# Changing a minibinder for a transthyretin-like protein

The target is a transthyretin-like family protein from Rhabditida.

Target sequence: MHFLTKLLLCALIGFSFAFRKQGVAVKGRLMCGGIPLRNAKVKIYDLDRNPGDSDDLLDENFTDKDGRFALTGTTRELTDIEPVLYIYHDCEDGIRPCQKRITVDVPKRFIHRGRPTDWMDVGTMELSMTYPNQDRSCDN

Starting binder: EIDADKLIKEYVKLMKKFLGILNANAFLNYKDSPEYIAYEVFEGKVKVKGLSKKQKEFYNEAKKFYEIAKKIKDPEKKDILFSLIANSISMALN

This is the structural model for those sequences.
Amino acid sequence: MHFLTKLLLCALIGFSFAFRKQGVAVKGRLMCGGIPLRNAKVKIYDLDRNPGDSDDLLDENFTDKDGRFALTGTTRELTDIEPVLYIYHDCEDGIRPCQKRITVDVPKRFIHRGRPTDWMDVGTMELSMTYPNQDRSCDN
Amino acid sequence: EIDADKLIKEYVKLMKKFLGILNANAFLNYKDSPEYIAYEVFEGKVKVKGLSKKQKEFYNEAKKFYEIAKKIKDPEKKDILFSLIANSISMALN
Repeated sequence: MHFLTKLLLCALIGFSFAFRKQGVAVKGRLMCGGIPLRNAKVKIYDLDRNPGDSDDLLDENFTDKDGRFALTGTTRELTDIEPVLYIYHDCEDGIRPCQKRITVDVPKRFIHRGRPTDWMDVGTMELSMTYPNQDRSCDN
Repeated sequence: EIDADKLIKEYVKLMKKFLGILNANAFLNYKDSPEYIAYEVFEGKVKVKGLSKKQKEFYNEAKKFYEIAKKIKDPEKKDILFSLIANSISMALN
């Protein structure tokens, strides 16, 4: 086998490992004042820590009549993804502009190679509580 | 007669009274059912020793709701209350 051929084979093997399919699945239920919060927007993003680069939306949906949601997202990245769940709501917010946004980090154990097989269940979240990872967002 | 909707709202009021000890950064990602988690906390081997005065107060109040929640007949309302209890007790004790 020619030296250049061996070099090309090693490069191809290394290049194929550079693209990893990664997936996450997140579910839960949202409440406001003990009442299911329907039609609340929820999103999974893959954060890009490099300045100037935009984050990637992996999935989004609205909570159903029972306040439930389930999101799944897959992507291919050269490095491990950094997924977050965003929860947008107006619970006990009156007429204030822009929604409250809760950020929930997705633990690495829920990041799967390929299709996700294990759900991150946030349980039942009462949104009238104070959340330290909560800000305001007009870009929902 | 158990009014599950009222009980759920009263539990949320309890959570708001104890906001200062509810650590949302100790947020749960559990595979066990909310009912099993609550069972382990209130009837299992989890000890209340080493808890602050506020944590013990919340534990005792939440236990009262847990004992009533076991009697709720509506499975969706029962699941809601057990989910709130499991989530909030984990935030309070972790």

Every structure and binding outcome here is a computed prediction, with no measurement behind it.

## L19->E + M91->Q

Q: In the binder's first helix, L19 rests on target M129, which M91 in the fourth helix only grazes. What happens when both turn polar?

A: The mutant is predicted to stabilize the complex and becomes the reference. E19 hydrogen-bonds to target T130, including its backbone, while Q91 has no lasting contact. The new bonds are a plausible reason, though neither change is tested alone.

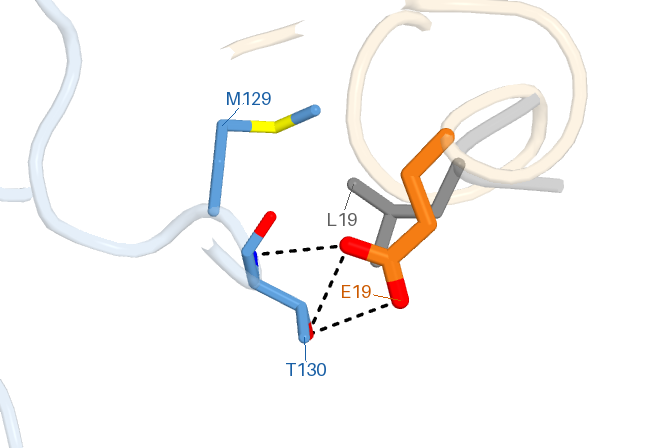
L19->E beside target M129 and T130, with the old side chain gray, the new one orange and target residues blue. Here and below, any dashes link polar atoms that lie close in one sampled model; some don't hold up in repeat predictions, and the text doesn't count them.

## N25->H + Y30->D + K31->H

Q: In the binder's loop, N25 lies against target P132, Y30 covers V122 and G123, and K31 brushes D118. How does replacing them go?

A: The prediction hardly moves, so the reference stays. Both histidines make only faint contact, and D30 sits near the like-charged target D118. A salt bridge returning between binder E76 and target R68 may offset that.

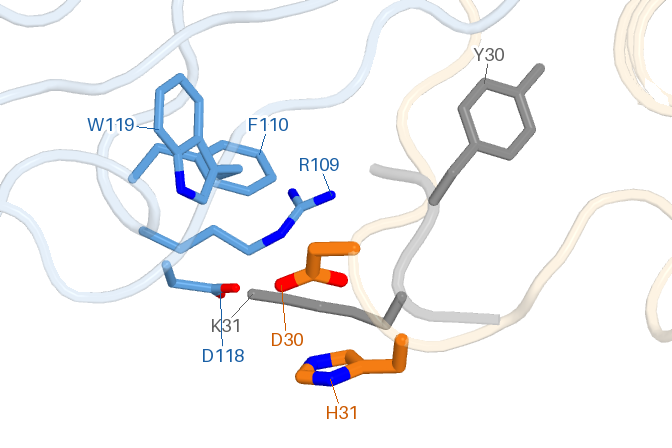
Y30->D and K31->H near target F110, D118 and W119, with the old binder laid onto the new pose.

## M15->G + K16->I

Q: Binder M15 and K16 both lean on target M129, and K16 also touches S128 and forms a salt bridge with E92. Can glycine and isoleucine stand in?

A: This mutant comes out far behind in the prediction. G15 scarcely reaches the target, and I16 keeps only target S128. Lost packing, the missing salt bridge and glycine's tendency to loosen helices could all contribute.

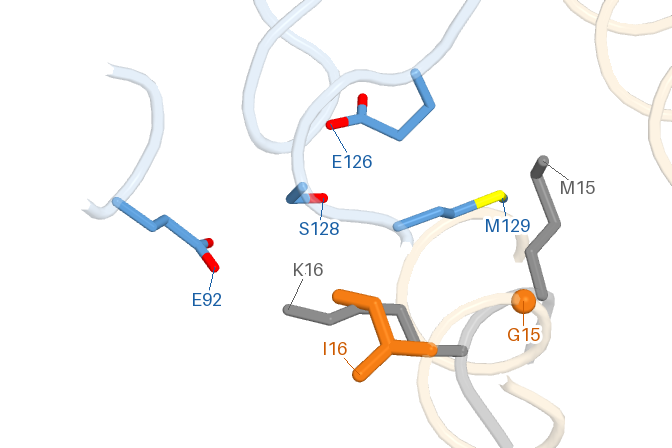
M15->G and K16->I near target E92, S128 and M129.

## K16->R + L28->A + D79->E

Q: Binder K16 pairs with target E92, L28 skims D121, and D79 pairs with R29 and R68. What if the charges stay but the shapes differ?

A: Predicted stability is about the same, and the reference stands. R16 still pairs with target E92, E79 retains R29, and A28 remains marginal. Preserving the charges probably preserves most of their contribution.

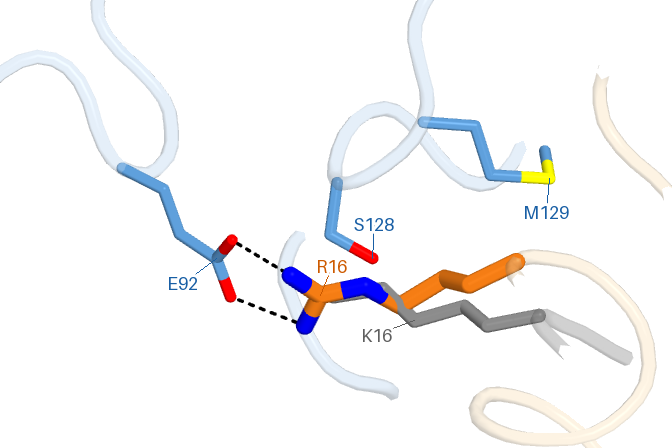
K16->R beside target E92, S128 and M129.

## E19->K + I80->L + L84->I

Q: Binder E19 bonds to target T130, I80 sits on M31 and P36, and L84 just reaches T124 and E126. How does a charge reversal fare alongside two isomer swaps?

A: The changes are predicted to destabilize the complex. L80 and I84 both pack against target M31, but K19 gives up the T130 hydrogen bonds, which may outweigh that packing.

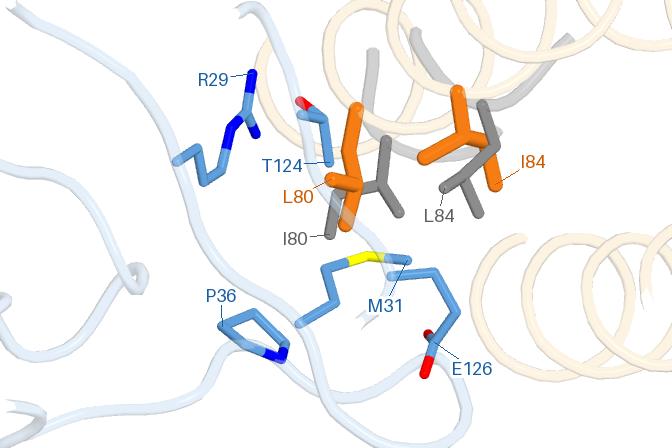
I80->L and L84->I near target R29, M31, P36 and T124.

## I8->L + V12->N + A24->F

Q: Binder I8 meets target G34, V12 meets G33 and E126, and the loop's A24 meets Y131. What does this trio of changes do?

A: It falls far behind in the prediction. L8 drifts from target G34, although N12 adds a hydrogen bond to S128 and F24 reaches M129. Partly burying a polar asparagine or crowding the loop could cost more than these contacts return.

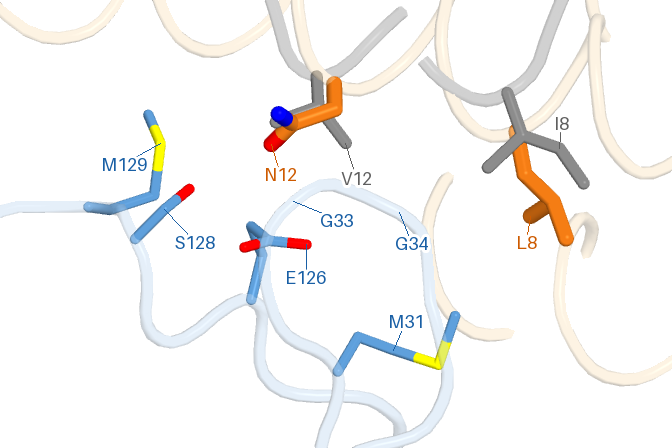
I8->L and V12->N near target G33, G34, E126 and S128.

## F27->K + D79->T + L84->I

Q: Binder F27 nestles among target P107, F110, M120 and V122, D79 pairs with R29 and R68, and L84 grazes T124 and E126. How much rides on them?

A: The prediction is roughly level, leaving the reference in place. The binder shifts, K27 and T79 hold no steady contacts, and I84 stays peripheral. The aromatic packing and salt bridges appear dispensable, perhaps because binder N25 now bonds to the backbone of target D105.

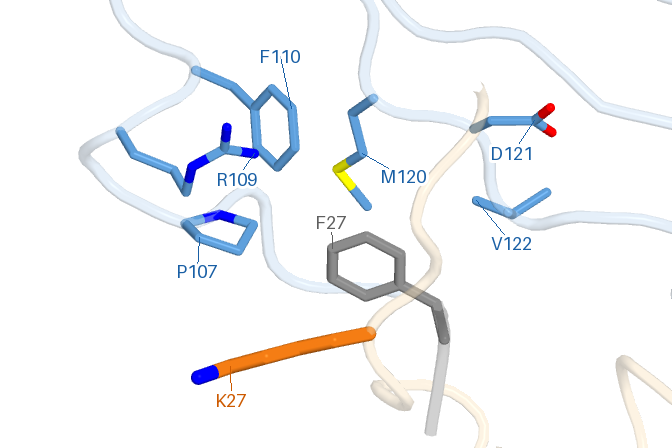
F27->K near target P107, F110, M120 and V122.

## V12->I + N23->K + Y30->D

Q: Binder V12 contacts target G33 and E126, N23 has no regular partner, and Y30 lies over V122 and G123. Where do these changes lead?

A: The mutant comes out ahead in the prediction and is the new reference. I12 keeps the same partners, and K23 stays free. D30 touches target W119 and forms a salt bridge with target K27, while binder L28 gains a backbone hydrogen bond to target D121. A fuller fit at 12 or the resettled loop may be responsible, but Y30->D brought no net gain in its earlier combination.

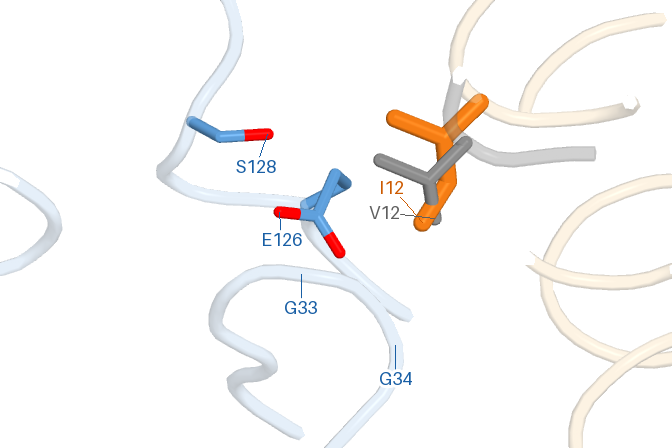
V12->I beside target G33, G34, E126 and S128.

## N25->H + N29->Q + L84->F

Q: Binder N25 only brushes target V104, N29 has no steady partner, and L84 skims M31, T124 and E126. Do larger side chains help?

A: Together they are predicted to destabilize the complex. H25 packs against target V104, F84 spreads across M31, G34, T124 and E126, and Q29 stays unengaged. Binder F27 loses target F110, and D30 loses its packing on target K27 and W119, so a disturbed loop may be the cost.

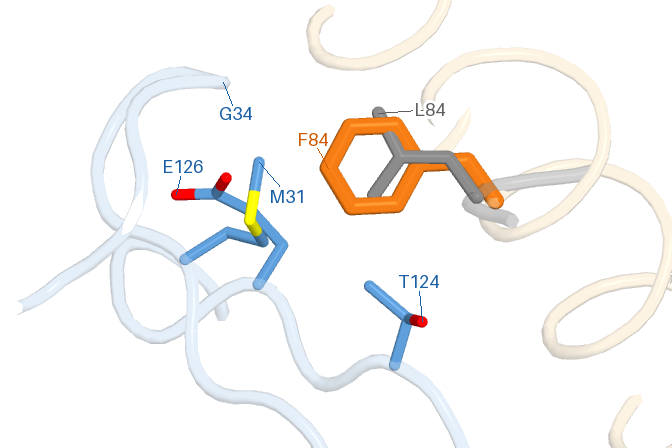
L84->F near target M31, G34, T124 and E126.

## N25->H + F27->Q + L84->F

Q: Binder N25 and L84 have only light contacts, while F27 packs against target P107, F110 and M120. What if F27 changes with them, in place of N29?

A: This combination is predicted to stabilize the complex and takes over as the reference. Q27 lies against target G123 and bonds backbone to backbone with D121, a role binder L28 held before. F84 again covers its broad patch, H25 makes slight contact, and K16 regains its salt bridge with target E92. The contrast with the previous mutant suggests that the loop decides whether the other two changes pay off.

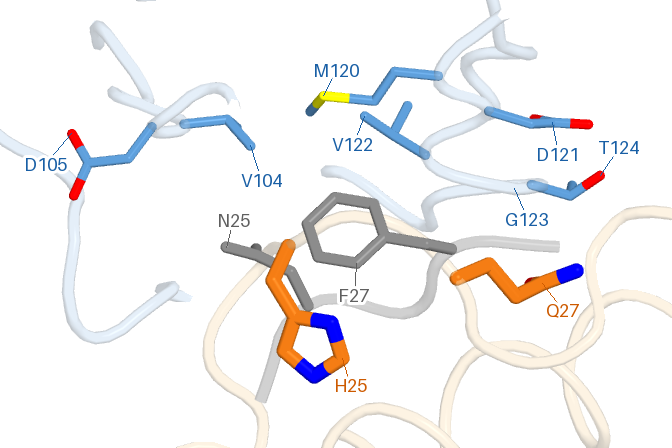
F27->Q and N25->H near target V104, D121, V122 and G123.

## I12->S + E19->Q + F84->L

Q: Binder I12 sits on target G33 and E126, E19 holds T130, and F84 spans M31, G34, T124 and E126. How do these replacements compare?

A: They trail the reference by a wide margin in the prediction, and the pose moves. S12 adds hydrogen bonds to target G34 and E126, and Q19 keeps the T130 backbone bond, but L84 retains only T124. The new bonds apparently cannot replace the lost nonpolar bulk.

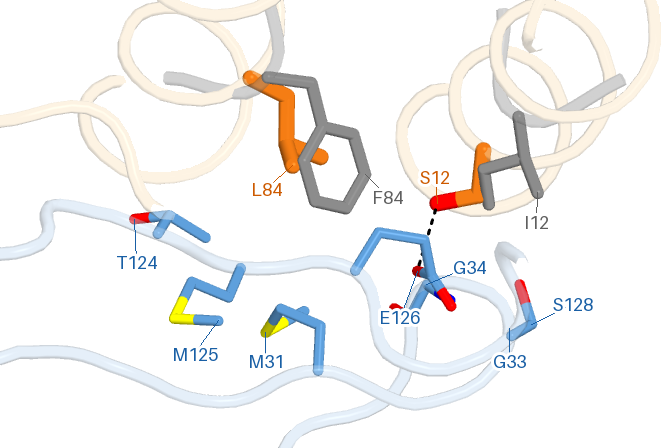
I12->S and F84->L near target M31, G33, G34, T124 and E126.

## S83->E + F84->V

Q: Binder S83 rests on target T124, beside the patch under F84. What comes of lengthening one and shrinking the other?

A: The pair is predicted to destabilize the complex greatly. E83 hydrogen-bonds to target T124, but V84 no longer covers M31, G34 or E126. Losing the ring is a likely cause, though glutamate may also be a poor fit.

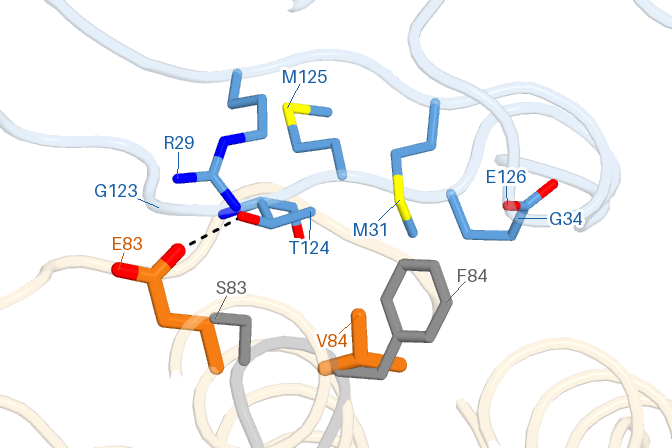
S83->E and F84->V near target M31, G34, T124 and E126.

## K23->Y + Q27->Y + N87->A

Q: Binder K23 touches target N133, while Q27 and N87 bond to the backbone of D121 and V122, respectively. What do two tyrosines and an alanine offer?

A: In the prediction, the mutant comes out behind. The binder shifts, with Y23 on target P132 and Y27 in the patch of P107, F110 and M120. A87 cannot make asparagine's side-chain hydrogen bond, a loss the aromatic packing may fail to repay.

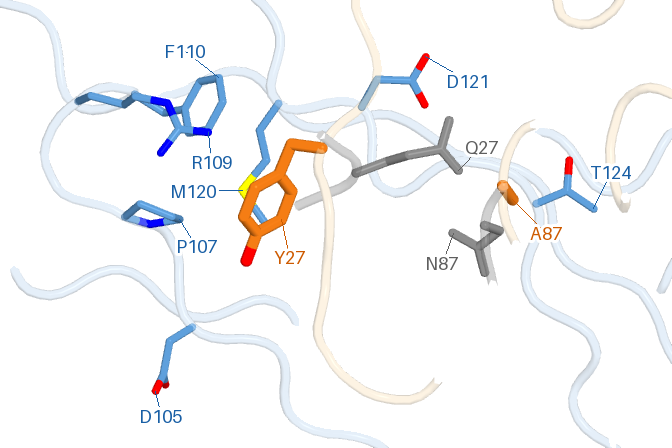
Q27->Y and N87->A near target P107, F110, M120, D121 and T124.

## K23->L + D30->F + S83->Q

Q: Binder K23 meets target N133, S83 meets T124, and D30 bonds to the backbone of D121 despite their like charges. Is a more hydrophobic loop, with a longer residue at 83, any better?

A: A large destabilization is predicted, with a shifted pose. L23 moves to target Y131 and P132, Q83 bonds to R29 and T124, and F30 finds no stable partner. Binder A24 also loses target M125 and N133, suggesting that the loop has come partly unseated.

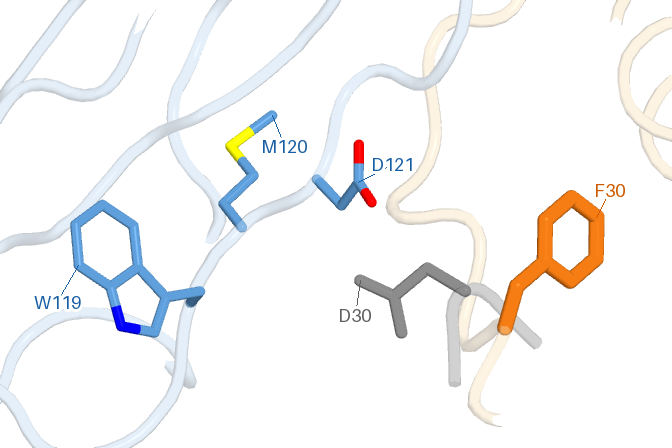
D30->F near target W119, M120 and D121.

## E19->M + K31->N + F84->S

Q: Binder E19 bonds to target T130, K31 pairs with D118, and F84 covers the patch around M31. What follows from changing all three?

A: The mutant lands far behind in the prediction, with no reliable placement on the target. Its contacts cannot be read, but removing polar anchors and a large ring together plausibly leaves too little grip.

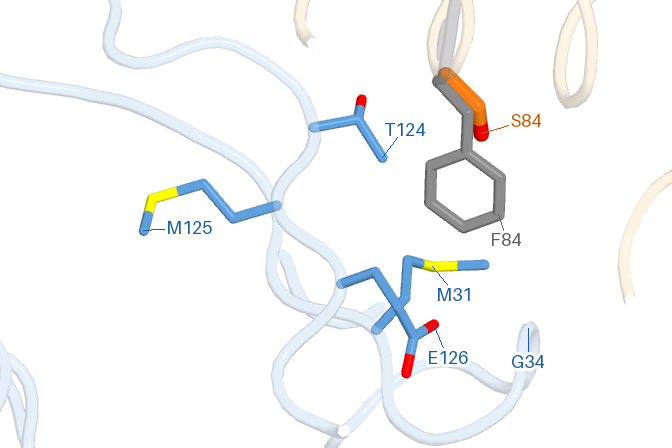
F84->S near target M31, G34, T124 and E126, with the mutant laid onto the reference pose.

## I12->L + M15->N + K16->P

Q: Along the binder's first helix, I12 contacts target G33 and E126, M15 contacts E126 and M129, and K16 pairs with E92. How does this face respond?

A: The changes are predicted to destabilize the complex severely, and no trustworthy pose emerges. Proline tends to break helices and cannot form the salt bridge, so it is a natural suspect, although the other changes may share the blame.

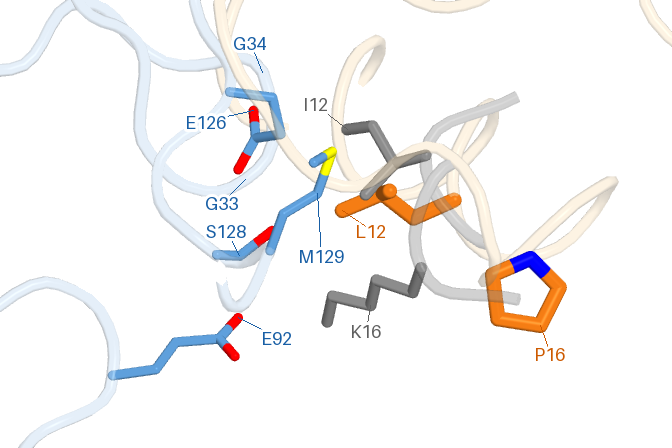
I12->L and K16->P near target G33, E92, E126 and M129, with the mutant laid onto the reference pose.

## E19->G + L22->F + D79->Q

Q: Binder E19 grips target T130, L22 leans on M129, and D79 now only grazes R29. What is the effect here?

A: This mutant comes out behind in the prediction. F22 and Q79 keep much the same contacts, whereas G19 barely reaches target T130 and P132. The lost hydrogen bond and a more flexible helix are likely explanations.

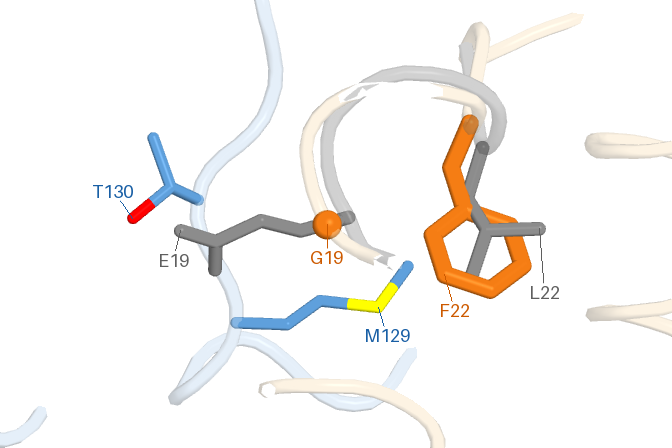
E19->G and L22->F beside target M129 and T130.

## K23->Q + A24->V + S83->R

Q: Binder K23 touches target N133, A24 tucks against M125 and Y131 with a backbone bond to N133, and S83 rests on T124. How do these substitutes fit?

A: They are predicted to destabilize the complex heavily. V24 adds target V104 and V122 but loses the N133 bond, while Q23 and R83 hardly make contact. Binder K31 also loses target D118. Extra bulk at 24 or 83 may push neighbors out of place.

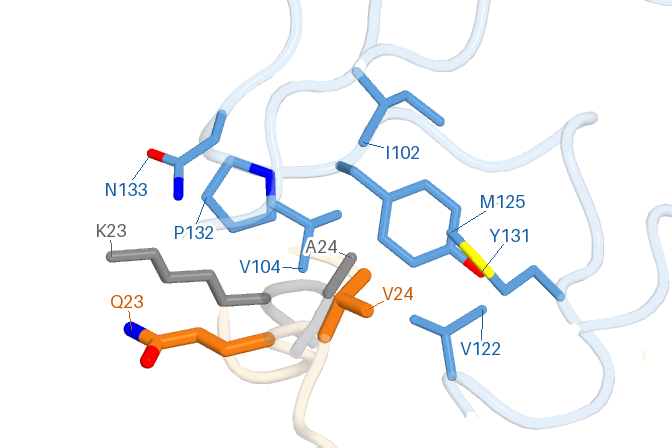
K23->Q and A24->V near target V104, M125, Y131, P132 and N133.

## The resulting design

The best design carries V12->I + L19->E + N23->K + N25->H + F27->Q + Y30->D + L84->F + M91->Q. It comes out far ahead of the starting binder in the prediction, with a confidently modelled interface.

Final binder: EIDADKLIKEYIKLMKKFEGILKAHAQLNDKDSPEYIAYEVFEGKVKVKGLSKKQKEFYNEAKKFYEIAKKIKDPEKKDILFSFIANSISQALN

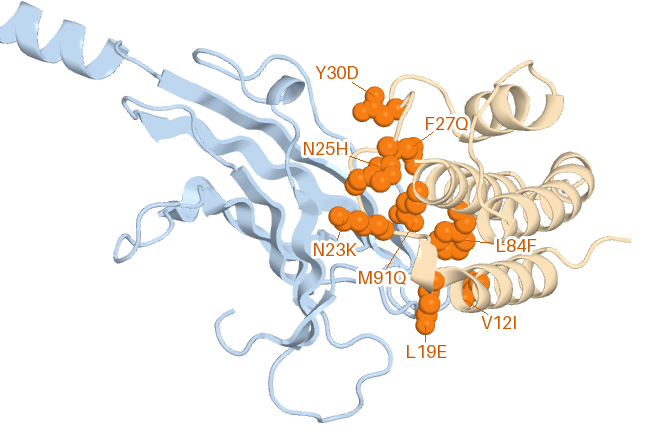
The final complex, with the target pale blue, the binder pale orange and the changed side chains as orange spheres.

## What this target wants

Because the changes came in groups, each preference is an inference. On the binder's first helix, the predictions favor isoleucine at 12 against target G33 and E126, methionine at 15 against M129, a positive charge at 16 for E92, and glutamate at 19 for T130.

In the binder's loop, they favor a small alanine at 24 against target M125 and Y131, with Q27 and D30 bonding to the backbone of D121 and K31 pairing with D118. An aromatic at 27 appears unnecessary.

On the fourth helix, given a compatible loop, they favor phenylalanine at 84 across target M31, G34, T124 and E126, a small serine at 83, and asparagine at 87 for the backbone of V122.

The predictions argue against glycine or proline in the first helix, polar residues at 12, bulk at 24 or 83, and shrinking F84. Extra hydrogen bonds do not rescue the mutants that give up that nonpolar packing.